# Side-chain swaps in a minibinder against a nuclear transport factor 2 family protein

The target is a nuclear transport factor 2 family protein from Bacteroidota.

Target sequence: MKKLFTILFLSITTIALAQTDHEQIKTTINQVFDGMRKNDTTLIRQVLYPSCFLKSIIKDKNGEVKLQEDPISGWLKSVGTKREGVVLDERLTAYDIKIDGEMAIAWTPYEFYINDKFNHCGVDVFTLIKTDKGWKIAGIVDTRRKENCK

Starting binder sequence: GVEYTPEQREILEEIRERADDDDTSDAYRAYLRIFLRAADRGTVDADLANELLDAYNDLDADDQAEFRELAERLQRAGPDPIFGVYYQVVRR

Here is the predicted structure of the unmutated complex.
């Protein structure tokens, strides 16, 4: 009887340790794209840190590299707008996650589809912070390209 | 279909004038004309969304930044569903 209680106690402890920071970060990141597919800004807002930035690296007409900021509020307003027959489907193909205490960064290659039609690819880079309410996204920087995707 | 506010109609006319400007790059002119077609329809299906996003991603940084400012003005000027078109051009 005492040995059975010890085994059960160990099982409860194992279940409590099943969600690593790595798994929590993946879940946090995936919730953004689940929200995009569903047009559900509540799902996205739950995982954004206040003042989260969204930036893209693009080239100007002379080929010079620029960093362009996209307003999060504008993006969320657009995601929350219903568009009949249009599903925005950003598919992450890998996760390379580095963690230092309450800070994390994720390198996530992606392919973007609209209704299963391939549009472009690139890399999303996430900066994350661990709060008392879990991991939150503090910033996103992306690249976009039409070449070298598949 | 869509009823734009007077302020939105003025901004759409600015976009039309920009598309007709001789100084506008070919890529930007093509994008603006696709955008204006979407705004006239008032809806975006998947084919038009792909066309808009493809054309947007062909723009240089200067033209993307200019259009982003115009789109933000449109969003502030009224509650219409043009946000769907804006989203395709700012895609993450």
């Amino acid at each position: 009887m005492k040995k059975l209680f010890t085994i059960l106690f160990l099982s409860i402890t194992t279940i409590a340790l099943a969600q690593t920071d790595h798994e929590q970060i993946k879940t946090t990141i995936n919730q953004v794209f689940d929200g995009m597919r569903k047009n559900d800004t509540t799902l996205i807002r739950q995982v954004l840190y206040p003042s989260c930035f969204l930036k893209s690296i693009i080239k100007d007409k002379n080929g010079e590299v620029k960093l362009q900021e996209d307003p999060i509020s504008g993006w969320l307003k657009s995601v929350g707008t219903k568009r009949e027959g249009v599903v925005l489907d950003e598919r992450l193909t890998a996760y390379d996650i580095k963690i230092d205490g309450e800070m994390a960064i994720a390198w996530t290659p992606y392919e973007f589809y609209i209704n299963d039609k391939f549009n472009h690819c690139g890399v999303d880079v996430f900066t994350l912070i661990k709060t008392d309410k879990g991991w939150k996204i503090a910033g996103i920087v992306d690249t976009r390209r039409k070449e070298n995707c598949k | 279909g869509v009823e734009y506010t007077p302020e939105q109609r003025e901004i759409l006319e600015e976009i039309r004038e920009r598309a007709d400007d001789d100084d506008t790059s070919d890529a930007y002119r093509a994008y603006l004309r696709i955008f204006l077609r979407a705004a006239d329809r008032g809806t975006v299906d998947a084919d038009l969304a792909n066309e808009l996003l493809d054309a947007y991603n062909d723009l240089d940084a200067d033209d993307q930044a200019e259009f982003r400012e115009l789109a933000e003005r449109l969003q502030r000027a009224g509650p219409d569903p043009i946000f769907g078109v804006y989203y395709q051009v700012v895609r993450r």

All structures and outcomes here are computed predictions, untested by experiment.

1. The first trial applies D60W/A61N/V90W to the starting design, the initial reference. Binder Asp60 rests against target Asp60 and Lys61, Ala61 pairs its backbone with target Lys59, and Val90 contacts target Asp70 and Arg144. The swaps are predicted to render the binder far less potent and are dropped. No reliable binding arrangement emerges, and this trial cannot assign the loss to one swap.

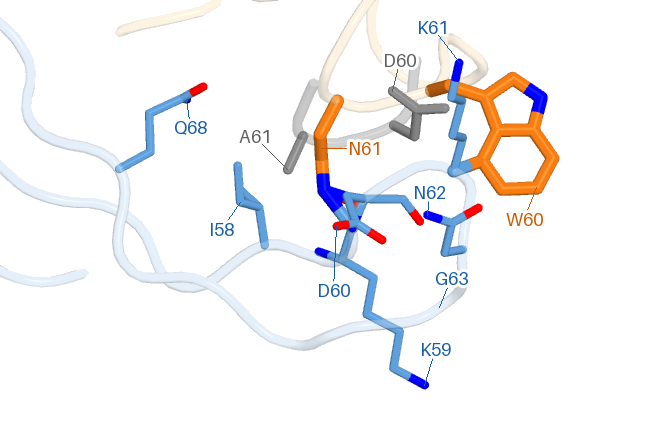
A61N and D60W near target Ile58, Lys59, Asp60 and Lys61, with old side chains gray, new ones orange and target residues blue. Dashes in these pictures mark polar contacts in a single prediction; the description keeps to bonds found in a majority of the models.

2. D58E/Y87R changes an aspartate in binder helix 3, salt-bridged to target Lys146, and a tyrosine in helix 5, lying against target Trp75, Ser78 and Arg83. With these swaps, predicted binding appears greatly diminished, and the reference stays. The binder's placement becomes uncertain. Losing aromatic packing is a plausible cause, though the longer acid may also contribute.

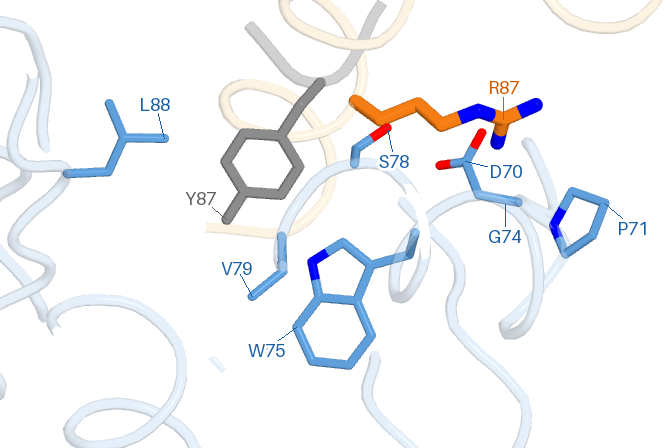
Y87R beside target Gly74, Trp75 and Ser78.

3. Y86L replaces a helix 5 tyrosine that has no consistent target contact. It probably leaves the modelled binder holding about as tightly, and is not kept. Leu86 also lacks a steady partner, which may explain the tolerance. Binder Arg91 now meets target Trp75, and Arg92 reaches target Glu90 and Phe112, without evident benefit.

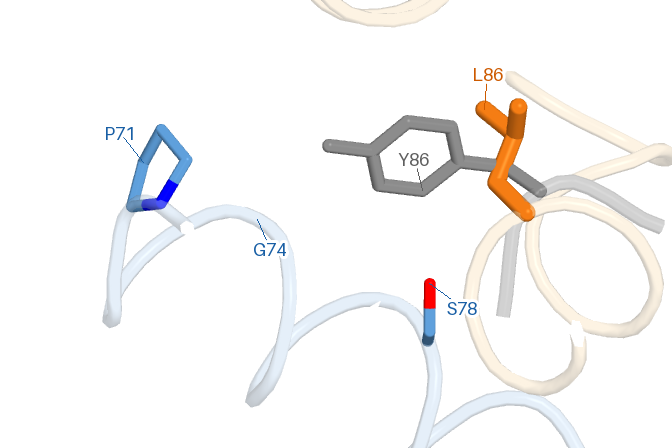
Y86L with target Pro71, Gly74 and Ser78.

4. A61L enlarges the helix 4 alanine that sits against target Ile58, Asp60 and Lys66 and shares a backbone hydrogen bond with Lys59. Predicted affinity stands far below that of the reference, so alanine stays. The complex has no dependable geometry. Since both variants with a larger residue here fare badly, the close approach of the backbones probably requires a small side chain.

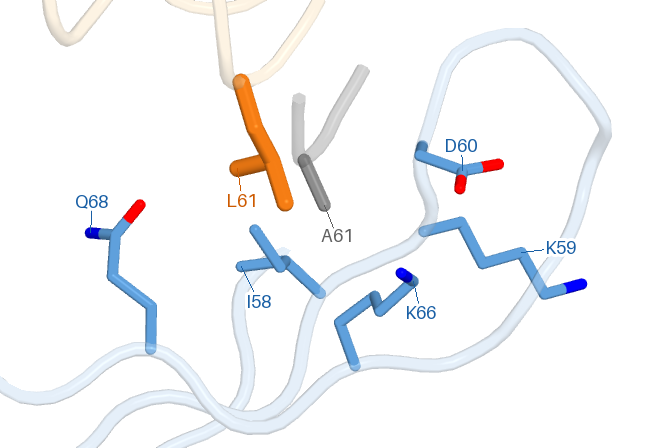
A61L among target Ile58, Lys59, Asp60 and Lys66.

5. V85S puts a small polar residue in place of a helix 5 valine with no lasting target contact. With this swap adopted, the target is expected to be held far more tightly, and the variant becomes the reference. Ser85 shows no steady contact in this comparison either. Elsewhere, binder Asn50 gains a backbone hydrogen bond to target Asn119, Arg92 forms a salt bridge with target Glu90, and Val90 leaves target Asp70. The benefit may be indirect, through a shift in how the binder sits.

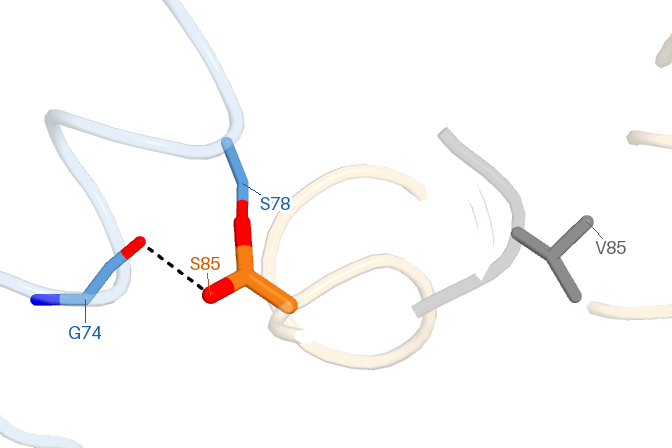
V85S near target Gly74 and Ser78, with the old binder superimposed on the new pose.

6. R68K alters a helix 4 arginine that forms a salt bridge with target Asp70 and a hydrogen bond to the backbone of target Glu69. The swap renders the binder neither more nor less potent in the prediction, and arginine stays. Lys68 keeps only the salt bridge, suggesting that the charge matters more than the extra bond.

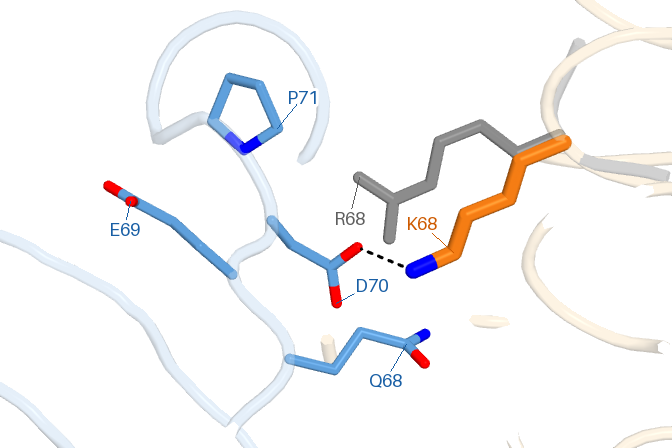
R68K beside target Glu69 and Asp70.

7. D60E lengthens the binder's loop aspartate, which lies against target Asp60 and Lys61. In its presence, computed binding appears sharply diminished, and the swap is discarded. With no trustworthy placement of the binder, contacts cannot explain the loss. One possibility is that the longer side chain brings its negative charge too near target Asp60.

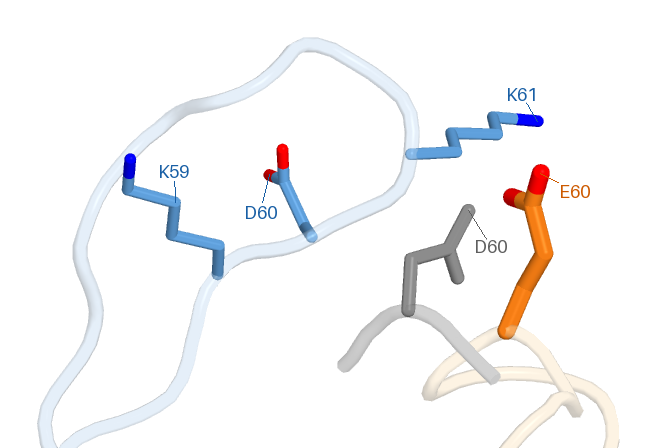
D60E with target Lys59, Asp60 and Lys61.

8. D54S/L70K/R91A spans three binder helices. Asp54 forms a salt bridge and a backbone hydrogen bond with target Lys146, Leu70 has no regular target partner, and the Arg91 backbone bonds to target Arg144. The swaps probably leave the modelled binder holding more tightly, and all three enter the reference. Ser54 bonds to target Lys146 through side chain and backbone, Lys70 stays unengaged, and Ala91 only grazes target Asp70. Removing a positive charge near target Arg144 may help, but no swap is tested alone.

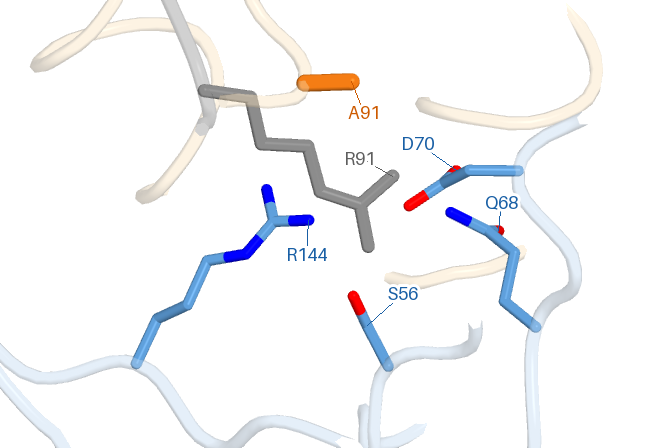
R91A near target Asp70 and Arg144.

9. D60W, now alone, replaces the loop aspartate beside target Asp60 and Lys61. Predicted affinity stands about level with that of the reference, which is retained. Trp60 keeps both neighbours and adds target Lys59, while binder Arg92 picks up target Leu54 and Arg144. Bulk seems acceptable here, which points toward A61N or V90W in trial 1, although the surrounding sequence has since changed.

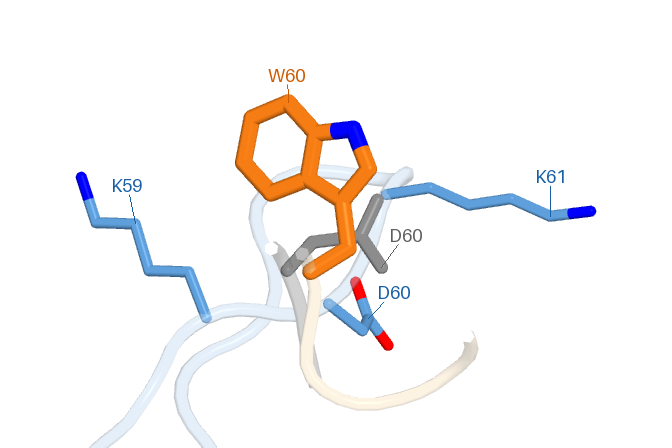
D60W alongside target Lys59, Asp60 and Lys61.

10. In N50W/Q88I, the helix 3 asparagine touches target Ile114 and Lys117 and hydrogen-bonds to Asn119. The helix 5 glutamine touches target Gly74 and Trp75, and its backbone bonds to Ser78. Should the pair be adopted, a tighter hold is predicted, so it joins the reference. Trp50 spreads across target Ile114, Lys117, Phe118 and Asn119, bonding to the Phe118 backbone and keeping its own backbone bond to Asn119. Ile88 keeps the bond to target Ser78 and meets target Leu88. Either may help by burying more nonpolar surface.

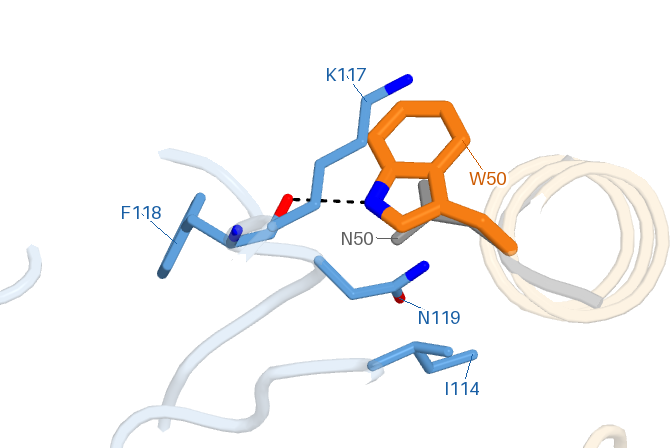
N50W with target Ile114, Lys117, Phe118 and Asn119.

11. W50I/D80P replaces that tryptophan, along with a loop aspartate lacking any steady target contact. The pair is predicted to render the binder far less potent and is set aside. Ile50 reaches only target Ile114 and Lys117, Pro80 finds no partner, and binder Asn57 loses its hydrogen bond to target Arg144. The reduced contact at position 50 is a likely cause, though proline could also disturb the loop.

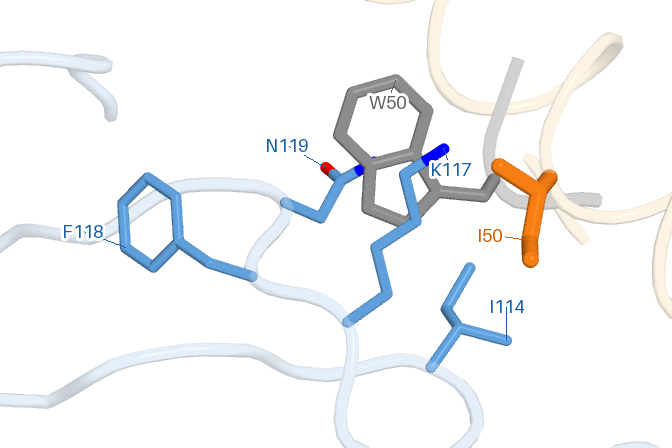
W50I near target Ile114, Lys117, Phe118 and Asn119.

12. W50I alone removes the indole lying over target Ile114 and Lys117 through Asn119. With this swap, predicted binding appears greatly diminished, and tryptophan stays. Ile50 again loses the packing and hydrogen bonds at target Phe118 and Asn119, so a large loss does not require D80P. Nonpolar character seems insufficient at a site where both asparagine and tryptophan offer a side-chain hydrogen bond.

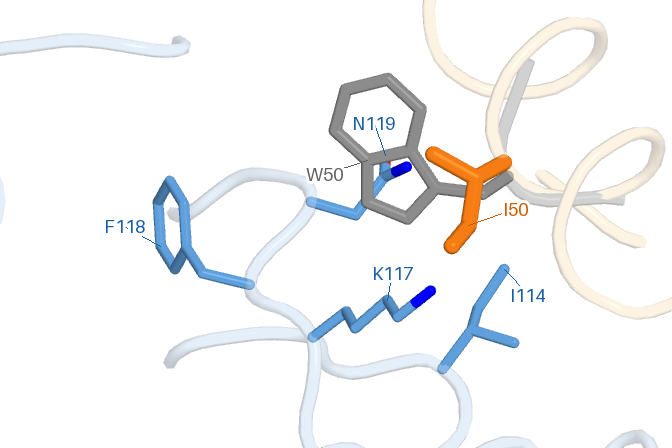
W50I beside target Ile114 and Lys117 through Asn119.

13. W50H/L53S/I88F changes the same tryptophan, its helix 3 neighbour Leu53, which lies against target Phe112, Asn119 and His120, and Ile88, which contacts target Ser78 and Leu88. The swaps probably leave the modelled binder holding less tightly, and none is kept. His50 preserves the tryptophan's pattern of contacts, Ser53 only hydrogen-bonds to target Asn119, and Phe88 shifts to target Gly74. Binder Tyr87 loses that glycine, while Asn57 gains a bond to target His120. Lost nonpolar packing may be responsible, but the three effects cannot be separated.

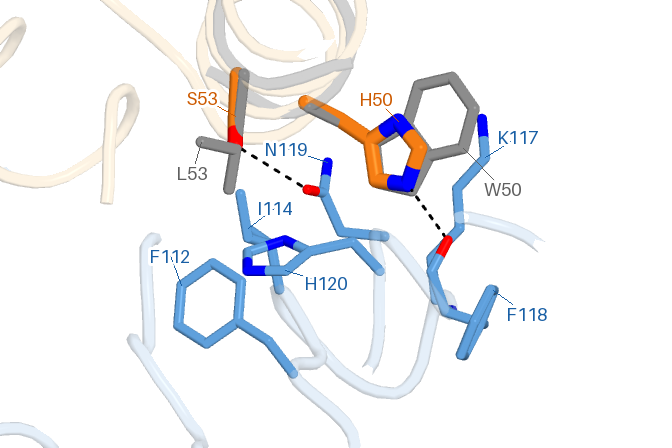
W50H and L53S with target Phe112, Ile114, Phe118, Asn119 and His120.

14. In D62N/G84Q/I88M, Asp62 of helix 4 contacts target Lys61 close to the like-charged target Asp60. In helix 5, the Gly84 and Ile88 backbones bond to target Ser78, and Ile88 also touches target Leu88. Computed affinity stands roughly level with that of the reference, which stays. Asn62 keeps its hold on target Lys61, Gln84 meets target Lys77, and Met88 meets target Gly74. Binder Tyr87 loses that glycine, and Arg92 loses its bond to target His120. Relieved repulsion may offset the lost contacts.

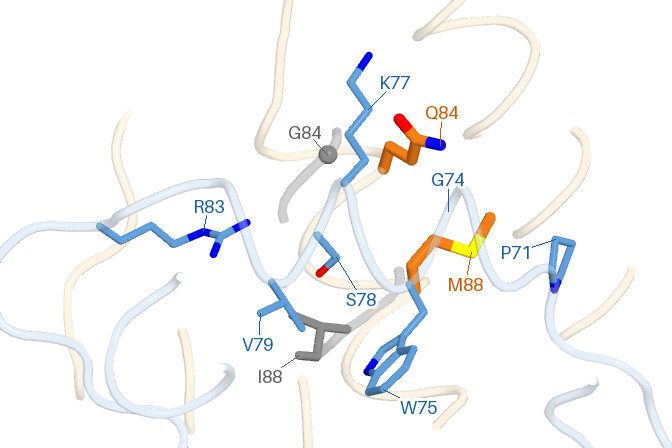
I88M and G84Q near target Gly74, Lys77 and Ser78.

15. D60N/A91D/R92Y alters the loop aspartate beside target Asp60 and Lys61 and the binder's last two residues. Ala91 just brushes target Arg144, while Arg92 forms salt bridges with target Glu90, Asp124 and Asp142. Should the swaps be adopted, the target is expected to be held about equally tightly, so the reference stays. Asn60 keeps its neighbours, and Asp91 pairs with target Arg144 and bonds to Tyr110 and His120, but approaches the like-charged Asp142. Tyr92 lies against target residues including Leu54, Trp75 and Ile140, while binder Ile88 loses target Leu88. The new interactions perhaps balance those surrendered.

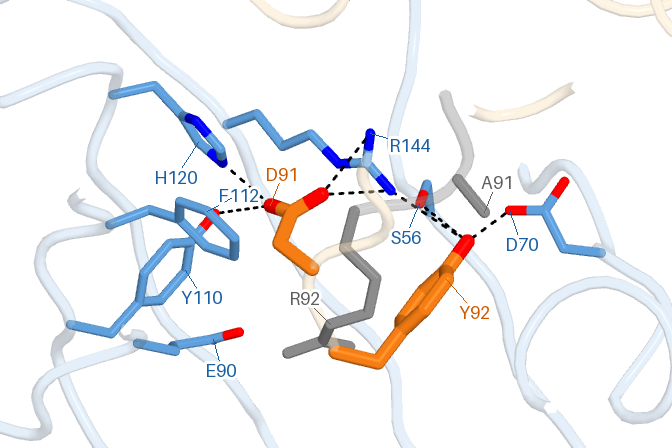
R92Y and A91D among target Asp70, Glu90, Tyr110, His120 and Arg144, with the old binder superimposed on the new pose.

16. S85E/R92N replaces Ser85, which in the current reference hydrogen-bonds to target Arg83, and the terminal arginine paired with target Glu90, Asp124 and Asp142. The pair is predicted to render the binder neither more nor less potent, and is not kept. Glu85 forms a salt bridge with target Arg83, and Asn92 hydrogen-bonds to target Tyr110 and His120. These contacts may compensate, or the arginine's salt bridges may contribute little.

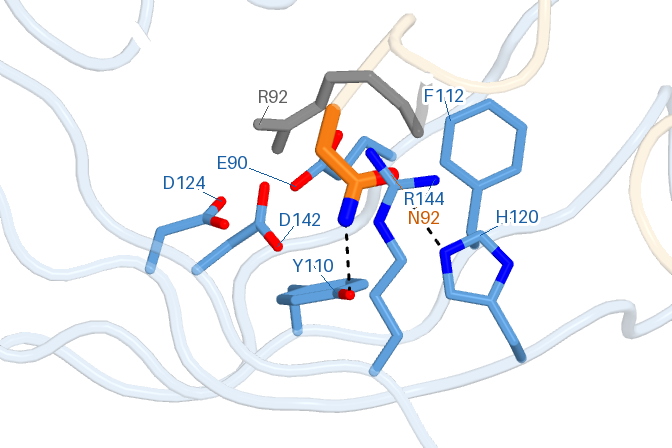
R92N with target Glu90, Tyr110, His120, Asp124 and Asp142.

The best design by predicted binding is that of trial 10, which carries N50W/D54S/L70K/V85S/Q88I/R91A. It ranks far above the start, and its interface is modelled with confidence.

Final binder sequence: GVEYTPEQREILEEIRERADDDDTSDAYRAYLRIFLRAADRGTVDADLAWELLSAYNDLDADDQAEFREKAERLQRAGPDPIFGSYYIVVAR

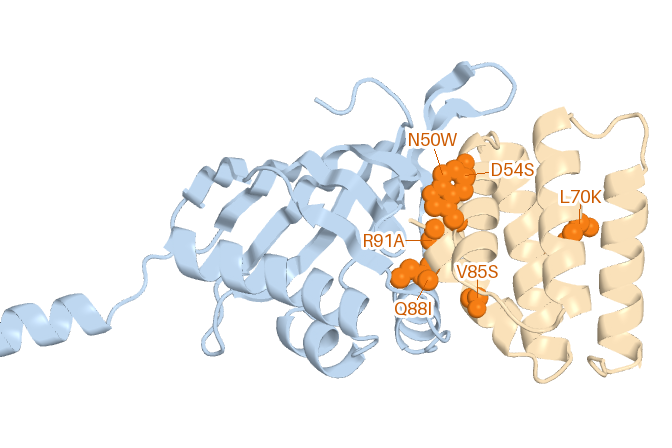
The whole final complex, with the target pale blue, the binder pale orange and the side chains that differ from the start as orange spheres.

The predictions favor an interface carried by binder helices 3, 4 and 5. On helix 3, position 50 suits a broad ring able to donate a hydrogen bond to the backbone of target Phe118. Beside it, the best design has Leu53 against target Phe112 and polar residues at 54, 57 and 58 facing target Arg144 and Lys146. On helix 4, the predictions favor a small residue at 61 and accept either arginine or lysine at 68, opposite target Asp70. On helix 5, they prefer serine to valine at 85, while support for Tyr87, Ile88 and Ala91 comes only from combined swaps. Positions 86 and 92 appear tolerant. The clearest things to avoid are isoleucine at 50, glutamate at 60 and added bulk at 61.